The target is a fibronectin type-III domain-containing protein from Entelegynae, a group of spiders.

Target sequence: MNNSQLFKGLVTSFADPFVVGVPGEPHSCQVTNRTSDCIYLDCESGEDGGLQQIFQLEVMSTDSDKFIANLTSRSSPNFIVCSLPPKESFILVVYAVNSKGRSKQVALHSSTLAGPAKEKGMFKSYDLIFFI

The site spans target strands carrying M60, S89, I91, V93, A107 to H109 and S111, along with loops carrying T62, D63, D65 and S103 to Q105. The binder is a nanobody, numbered sequentially along its chain rather than by an antibody scheme.

Starting nanobody: QVQLVESGGGLVQAGGSLRLSCAASGFISSNSFTHWYRQAPGKEREWVAAIEVAGGITHYADSVKGRFTISRDNAKNTVYLQMNSLKPEDTAVYYCNVFYVADYRPPRNYWGQGTQVTVSA

Here is the predicted structure of the unmutated complex.
Amino acid sequence: MNNSQLFKGLVTSFADPFVVGVPGEPHSCQVTNRTSDCIYLDCESGEDGGLQQIFQLEVMSTDSDKFIANLTSRSSPNFIVCSLPPKESFILVVYAVNSKGRSKQVALHSSTLAGPAKEKGMFKSYDLIFFI
Amino acid sequence: QVQLVESGGGLVQAGGSLRLSCAASGFISSNSFTHWYRQAPGKEREWVAAIEVAGGITHYADSVKGRFTISRDNAKNTVYLQMNSLKPEDTAVYYCNVFYVADYRPPRNYWGQGTQVTVSA
């Protein structure tokens, strides 16, 4: 390969264009909050591989074996995923992507809380509190 | 590929205890998650507990928190569900489920055949 005279100089063409790689995987992931319909996930980014990286979150229900959501974050591996069913278990899969490829996947378990008790009488308890 | 065998079910009086086992063949991965589910007659299957193999992190449904404990013996590739203070409403078929996440492939989900737990009043 003889691209050394293209520009910028002598024999080192393109300032080592072949030292780029896929990103390192996100790490130190934690579920930082849960509601009846949302899960909050925070991770730290890995190395970007020398290229602009983005982050993907895939959410799967463990009961139904269904793919629920696929979210992209362009700045950081932090996600809020909502519109989830309550009282259900999920696997959260996170990875990074650059133009060279994608990182290994990291996975966590989380679950949604029970829904509001109004279907089961929560309004009754709440109404009693306010009537005192 | 992966086979799960539950054991330890049976008949027990209310207030009693049982320990369920889920023995897995064919994988030992830090990217796996074991769940217990249960299904009573005429009801939807519901999630009970989960353990993340890598960190031993455990999770519980509100209805069993404080009474059930999930644990793992990595040497035996077996997950346990210790069920204490059993109530008649805990009567169900209990299913083991393993969710395996490979580095670059879609996650895979495996189910056992179930073990019956019956709690008499």
């Amino acid at each position: 390969m003889n691209n050394s005279q293209l520009f910028k100089g002598l024999v080192t063409s393109f300032a080592d264009p072949f030292v780029v790689g896929v990103p390192g995987e996100p790490h130190s992931c934690q579920v930082t909050n849960r509601t009846s319909d949302c899960i909050y996930l925070d991770c730290e980014s890995g190395e970007d591989g020398g290229l602009q990286q983005i982050f993907q979150l895939e959410v799967m229900s463990t009961d139904s074996d269904k793919f629920i959501a696929n979210l992209t974050s362009r700045s950081s591996p932090n996600f809020i995923v909502c519109s989830l069913p309550p009282k259900e278990s999920f696997i959260l899969v996170v990875y990074a992507v650059n133009s060279k490829g994608r990182s290994k996947q990291v996975a966590l378990h989380s679950s949604t809380l029970a829904g509001p008790a109004k279907e089961k009488g929560m309004f009754k308890s709440y109404d009693l509190i306010f009537f005192i | 590929q992966v086979q799960l065998v539950e054991s330890g079910g049976g008949l027990v009086q209310a207030g009693g205890s049982l320990r369920l086992s889920c023995a897995a063949s064919g994988f030992i991965s830090s990217n796996s998650f074991t769940h217990w589910y249960r299904q009573a007659p005429g009801k939807e299957r519901e999630w009970v507990a989960a353990i993340e193999v890598a960190g031993g992190i455990t999770h519980y449904a509100d209805s069993v928190k404080g009474r059930f404990t999930i644990s793992r013996d990595n040497a035996k590739n077996t997950v346990y569900l210790q069920m204490n203070s059993l109530k008649p409403e805990d009567t169900a078929v209990y299913y083991c489920n393993v969710f395996y996440v490979a580095d670059y492939r879609p996650p895979r989900n495996y189910w056992g055949q179930g073990t019956q737990v019956t709690v008499s009043a």

Each step alters the current lead, meaning the best design so far. All structures and binding effects here are computed estimates that only experiments could confirm.

What happens with V101L in the binder's CDR3?

V101 rests against the target's V93 and A107. Predicted affinity falls sharply, and no reliable binding pose emerges. Leucine is also hydrophobic, but it is longer and branches farther from the backbone, so it probably fits this patch less well than valine.

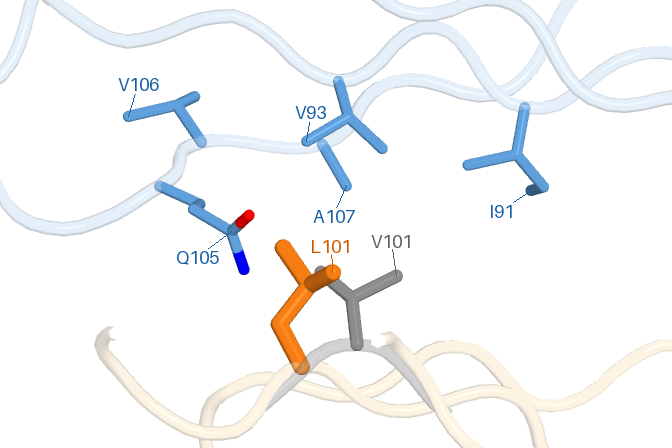
V101L is shown with the old side chain in gray, the new one in orange, and target residues including V93 and A107 in blue. Here and below, any dashes link polar atoms that lie close in one sampled model; the description keeps to bonds found in a majority of the models.

How does the binder fare with D103W and Y104V, also in CDR3?

Both original residues touch the target's K104, and Y104 also meets its S103. The pair is predicted to weaken binding greatly, leaving the nanobody's placement uncertain. Losing tyrosine's broad ring or adding tryptophan's bulk could be responsible.

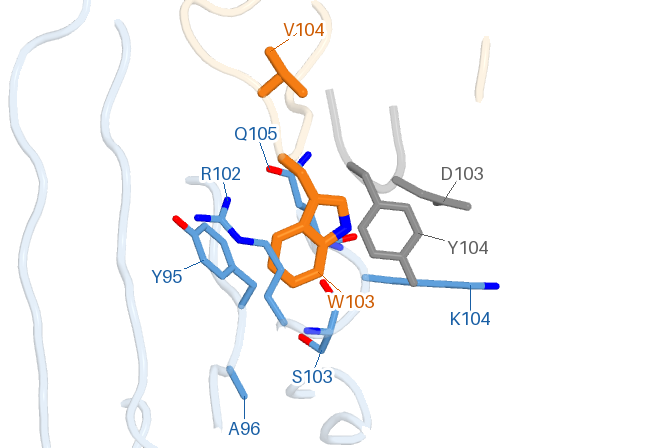
D103W and Y104V are overlaid on the earlier pose, near target S103, K104 and Q105.

What about F33M in CDR1 with A50P in CDR2?

The binder's F33 lies across target I91, A107, L108 and H109, and its A50 also touches H109. Computed binding goes down steeply, with no dependable complex to inspect. Methionine lacks the flat ring that covers these strands, and proline removes a backbone hydrogen bond donor, so either may disturb the fit.

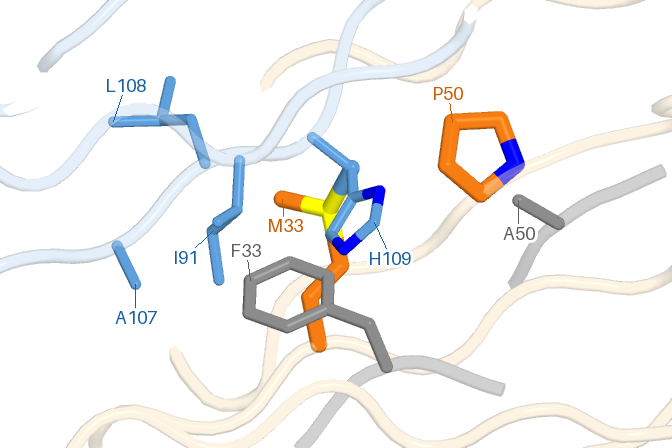
F33M and A50P appear beside target I91, A107, L108 and H109.

What follows from pairing F33V with D103E?

Binder F33 covers the strand patch around target I91, while D103 leans on target K104. This combination is predicted to be very damaging, and its contacts cannot be assigned. Glutamate keeps the negative charge, which makes valine's shorter reach the likelier cause, though the step does not separate them.

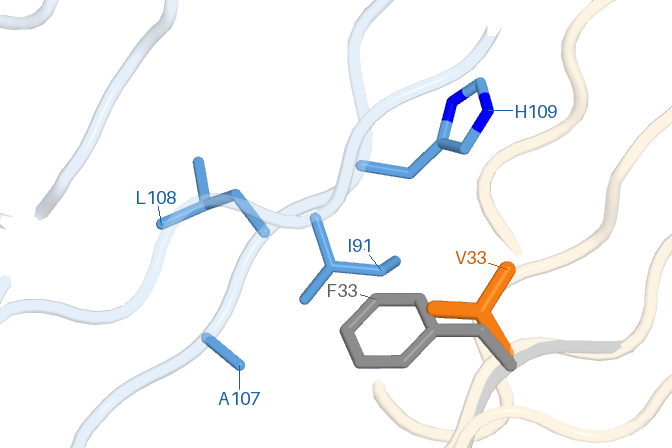
F33V is superimposed on the earlier pose, facing target I91 and A107 to H109.

How do E52D in CDR2 and A102L in CDR3 affect the design?

The binder's E52 touches target H109 and hydrogen bonds to its backbone, while the backbone of A102 bonds to target Q105. Predicted affinity decreases greatly, and no clear pose is found. Aspartate may be too short to reach H109, or leucine may crowd the loop.

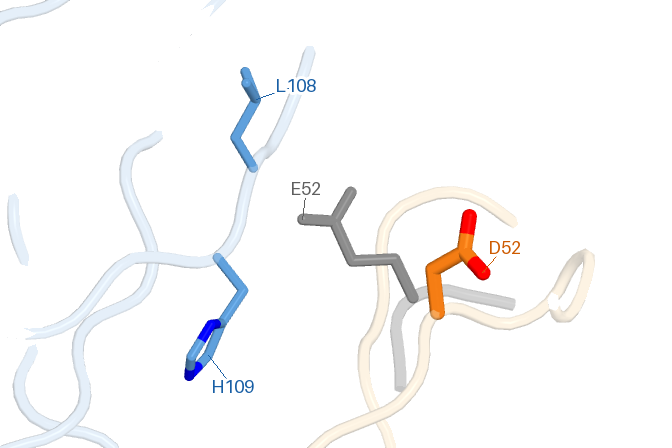
E52D is placed on the earlier pose next to target L108 and H109.

What if F33W is combined with D103L?

In the current lead, F33 meets target I91 and A107 to H109, and D103 meets target K104. The changes are predicted to weaken binding severely, and the modelled complex is unreliable. Tryptophan keeps an aromatic face but may be too large, while leucine removes a negative charge beside a lysine.

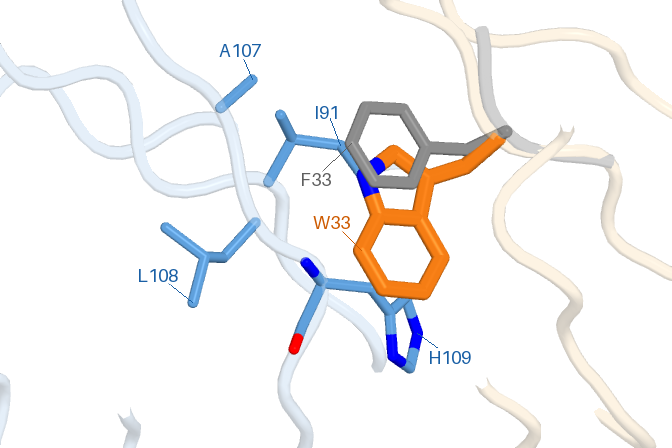
F33W is overlaid on the earlier pose with target I91, A107, L108 and H109.

What does E52N do alone?

The binder's glutamate reaches the backbone of target H109 and lies against that residue. Computed binding goes down, though less than in the preceding steps, and the pose is again uncertain. Asparagine is uncharged and, like aspartate, shorter than glutamate, so lost reach could account for both results.

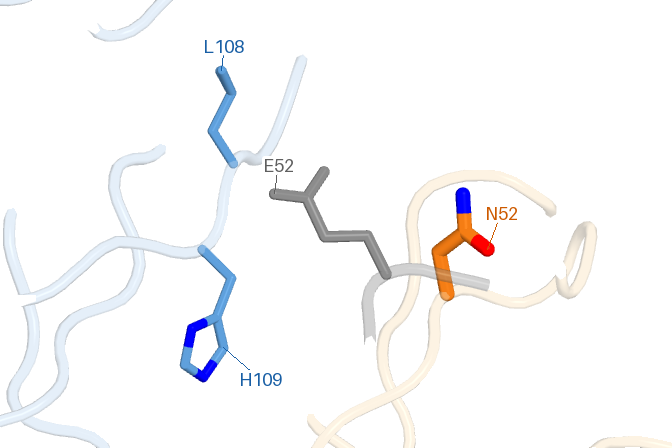
E52N is shown beside target L108 and H109.

What comes of H35R in CDR1 together with N109G in CDR3?

Binder H35 touches target T62, while binder N109 hydrogen bonds to the T62 backbone and contacts target D65. There is a large fall in predicted affinity, without a trustworthy pose. Arginine may be too long for the space beside T62, and glycine has no side chain to replace asparagine's contacts.

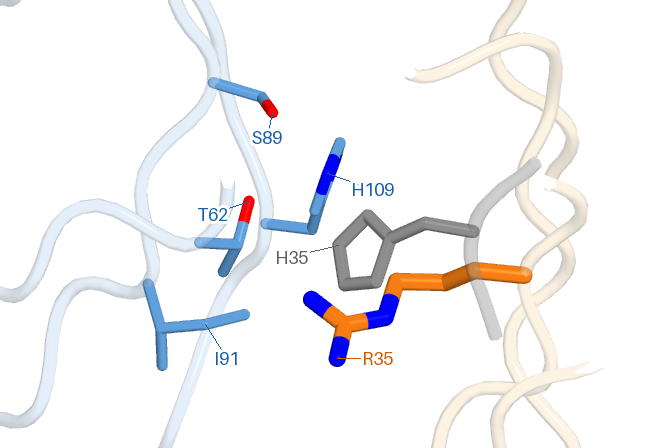
H35R appears among target T62, S89, I91 and H109.

And F33S with D103L?

These replace the binder's ring on the target's I91 patch and its aspartate beside target K104. Predicted affinity falls far below that of the current lead, still the starting design, and no convincing arrangement emerges. Small, polar serine would probably leave the hydrophobic patch uncovered, although D103L may contribute.

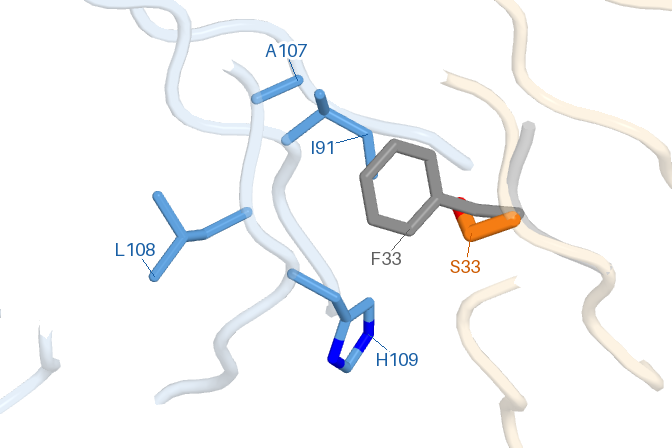
F33S is laid over the earlier pose, opposite target I91 and A107 to H109.

What is the effect of V53T in CDR2 with N109S?

Binder V53 has no lasting contact with the target, whereas N109 bonds to the target's T62 backbone and touches D65. Predicted affinity rises, and this variant becomes the current lead. S109 now hydrogen bonds to D65. In the binder's framework, Y37 gains hydrogen bonds to the T62 backbone and the D63 side chain, while R45 loses its salt bridge to D63. A small hydroxyl plausibly suits this acidic loop, but T53, though it makes no steady contact, may contribute indirectly.

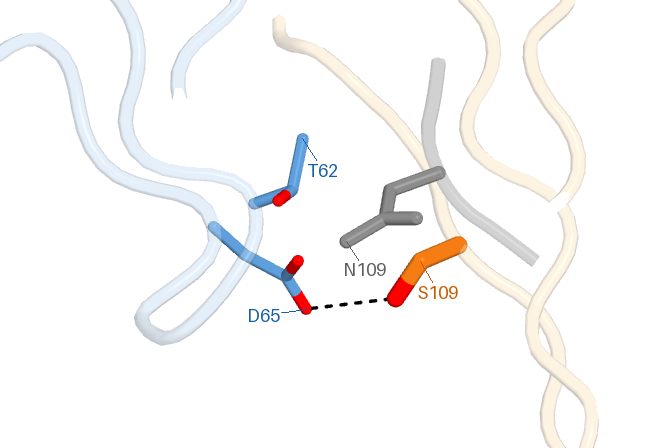
N109S is shown with target T62 and D65.

How does this lead respond to F33V and S109R?

Its F33 still covers the target strands around I91, and S109 bonds to target D65. Computed binding drops steeply, and the nanobody cannot be placed with confidence. Arginine could in principle pair with D65, but its bulk or the loss of the F33 ring may outweigh any attraction.

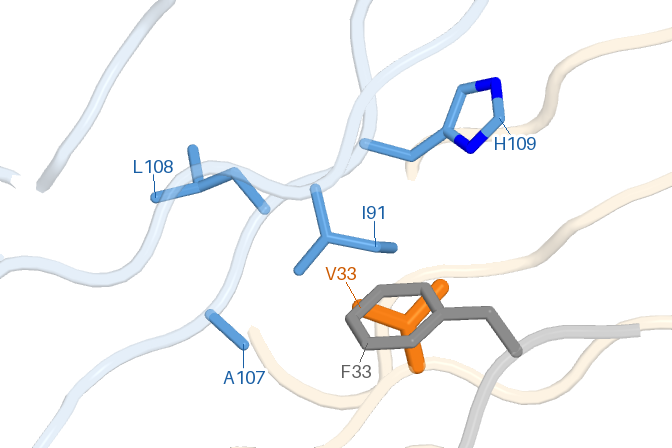
F33V appears against target I91, A107, L108 and H109.

What do S29P in CDR1 and R105G in CDR3 bring?

Neither original binder residue touches the target consistently. The pair is predicted to strengthen binding, and both changes join the current lead. P29 makes no steady contact, but the G105 backbone hydrogen bonds to target Q105. Binder V101 now touches Q105 too, and D103 bonds to it backbone to backbone. Elsewhere, the binder's R45 regains its salt bridge to D63, Y37 loses its recently gained bonds, and E52 loses its bond to the H109 backbone. Glycine's flexibility may let CDR3 settle against Q105, and proline may steady CDR1, but their shares are unknown.

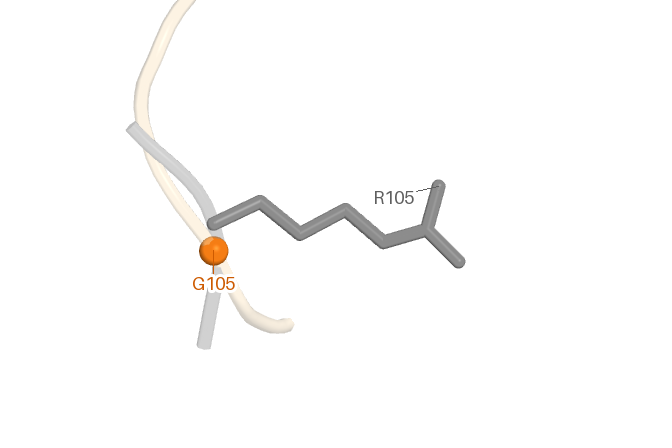
R105G is shown with the old binder laid onto the new pose and no target residue near enough to draw.

What happens with A102P alone?

Binder A102 hydrogen bonds through its backbone to target Q105. Predicted affinity increases, so the current lead takes on the proline. The same bond remains, and the contacts do not explain the gain. Proline may hold CDR3 in its bound shape, a restraint that the leucine tried earlier would not supply.

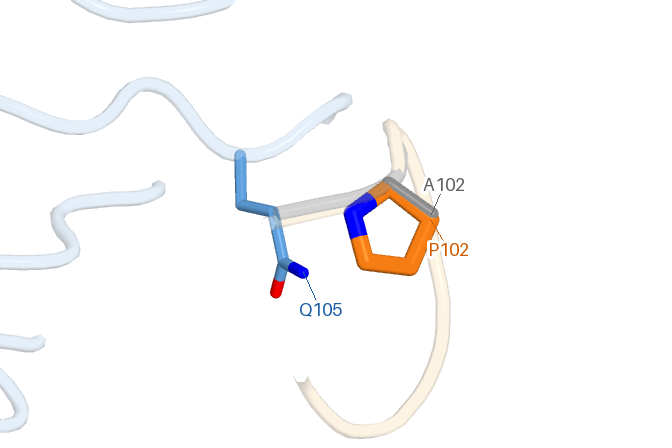
A102P is shown next to target Q105.

How does F33R fare by itself?

The binder's phenylalanine sits on target I91, A107, L108 and H109. The change is predicted to be severely damaging, and no credible pose remains. This step isolates position 33, suggesting that a flexible, charged side chain is a poor substitute for the ring on this largely hydrophobic surface.

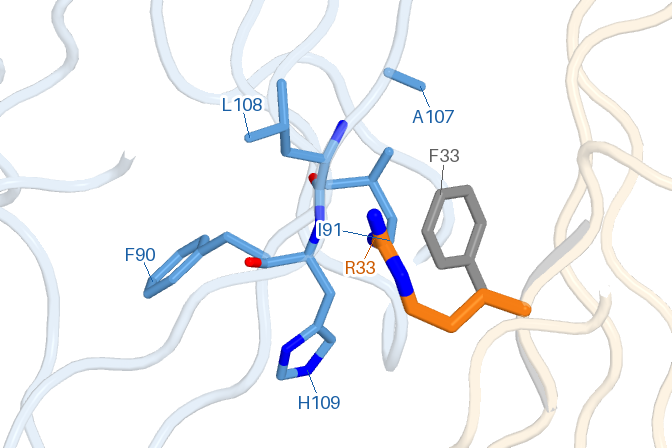
F33R is superimposed on the earlier pose near target F90, I91 and A107 to H109.

What does D103S do?

Binder D103 rests against target K104 and shares a backbone hydrogen bond with target Q105. The change is predicted to be tolerated, with binding about the same, and the current lead keeps D103. Serine preserves both contacts, and binder Y104 gains a hydrogen bond to the K104 backbone. The negative charge therefore seems dispensable in this design.

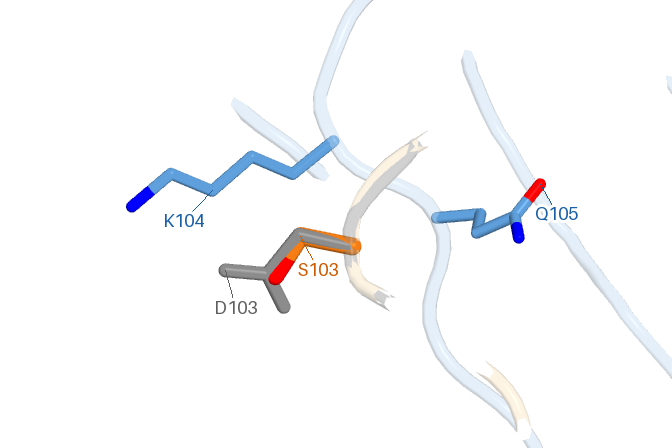
D103S appears beside target K104 and Q105.

Which design comes out best overall?

It carries S29P, V53T, A102P, R105G and N109S. Its predicted affinity is far higher than that of the starting nanobody, and its interface is modelled with confidence.

Final nanobody: QVQLVESGGGLVQAGGSLRLSCAASGFIPSNSFTHWYRQAPGKEREWVAAIETAGGITHYADSVKGRFTISRDNAKNTVYLQMNSLKPEDTAVYYCNVFYVPDYGPPRSYWGQGTQVTVSA

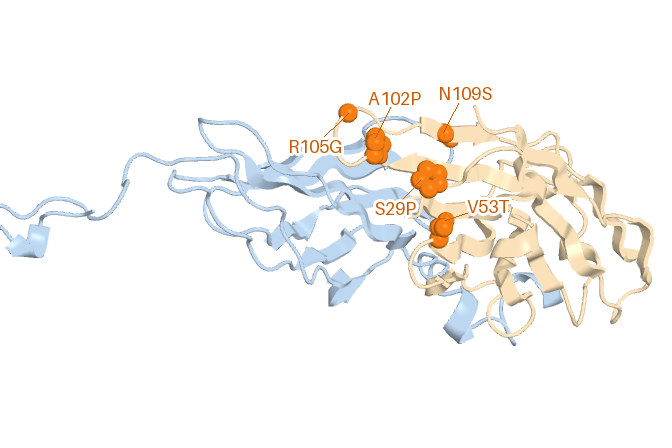
The whole final complex is shown with the target in pale blue, the binder in pale orange, and side chains that differ from the start as orange spheres.

What does this target want from a binder?

On the target's strands, the predictions favor closely fitted hydrophobic side chains: phenylalanine at binder position 33 over I91 and A107 to H109, and valine at 101 against V93 and A107. The binder's W47, A50 and H59 also gather around target H109, while its F99 and P107 cover target M60, though none of these is tested alone.

At the target's acidic loop, the favored design offers polar partners: Y37 for T62 and D63, R45 for D63, and a small hydroxyl at 109 for D65. Target Q105 is held largely through the CDR3 backbone, with proline at 102 and glycine at 105. Binder Y104 lies against target S103 and K104, and position 103 accepts aspartate or serine.

The predictions argue against leucine at binder position 101, a shorter side chain at 52, and replacing F33, although only arginine is tested there alone. They favor keeping the hydrophobic contacts intact while adjusting loop shape and polar contacts around them.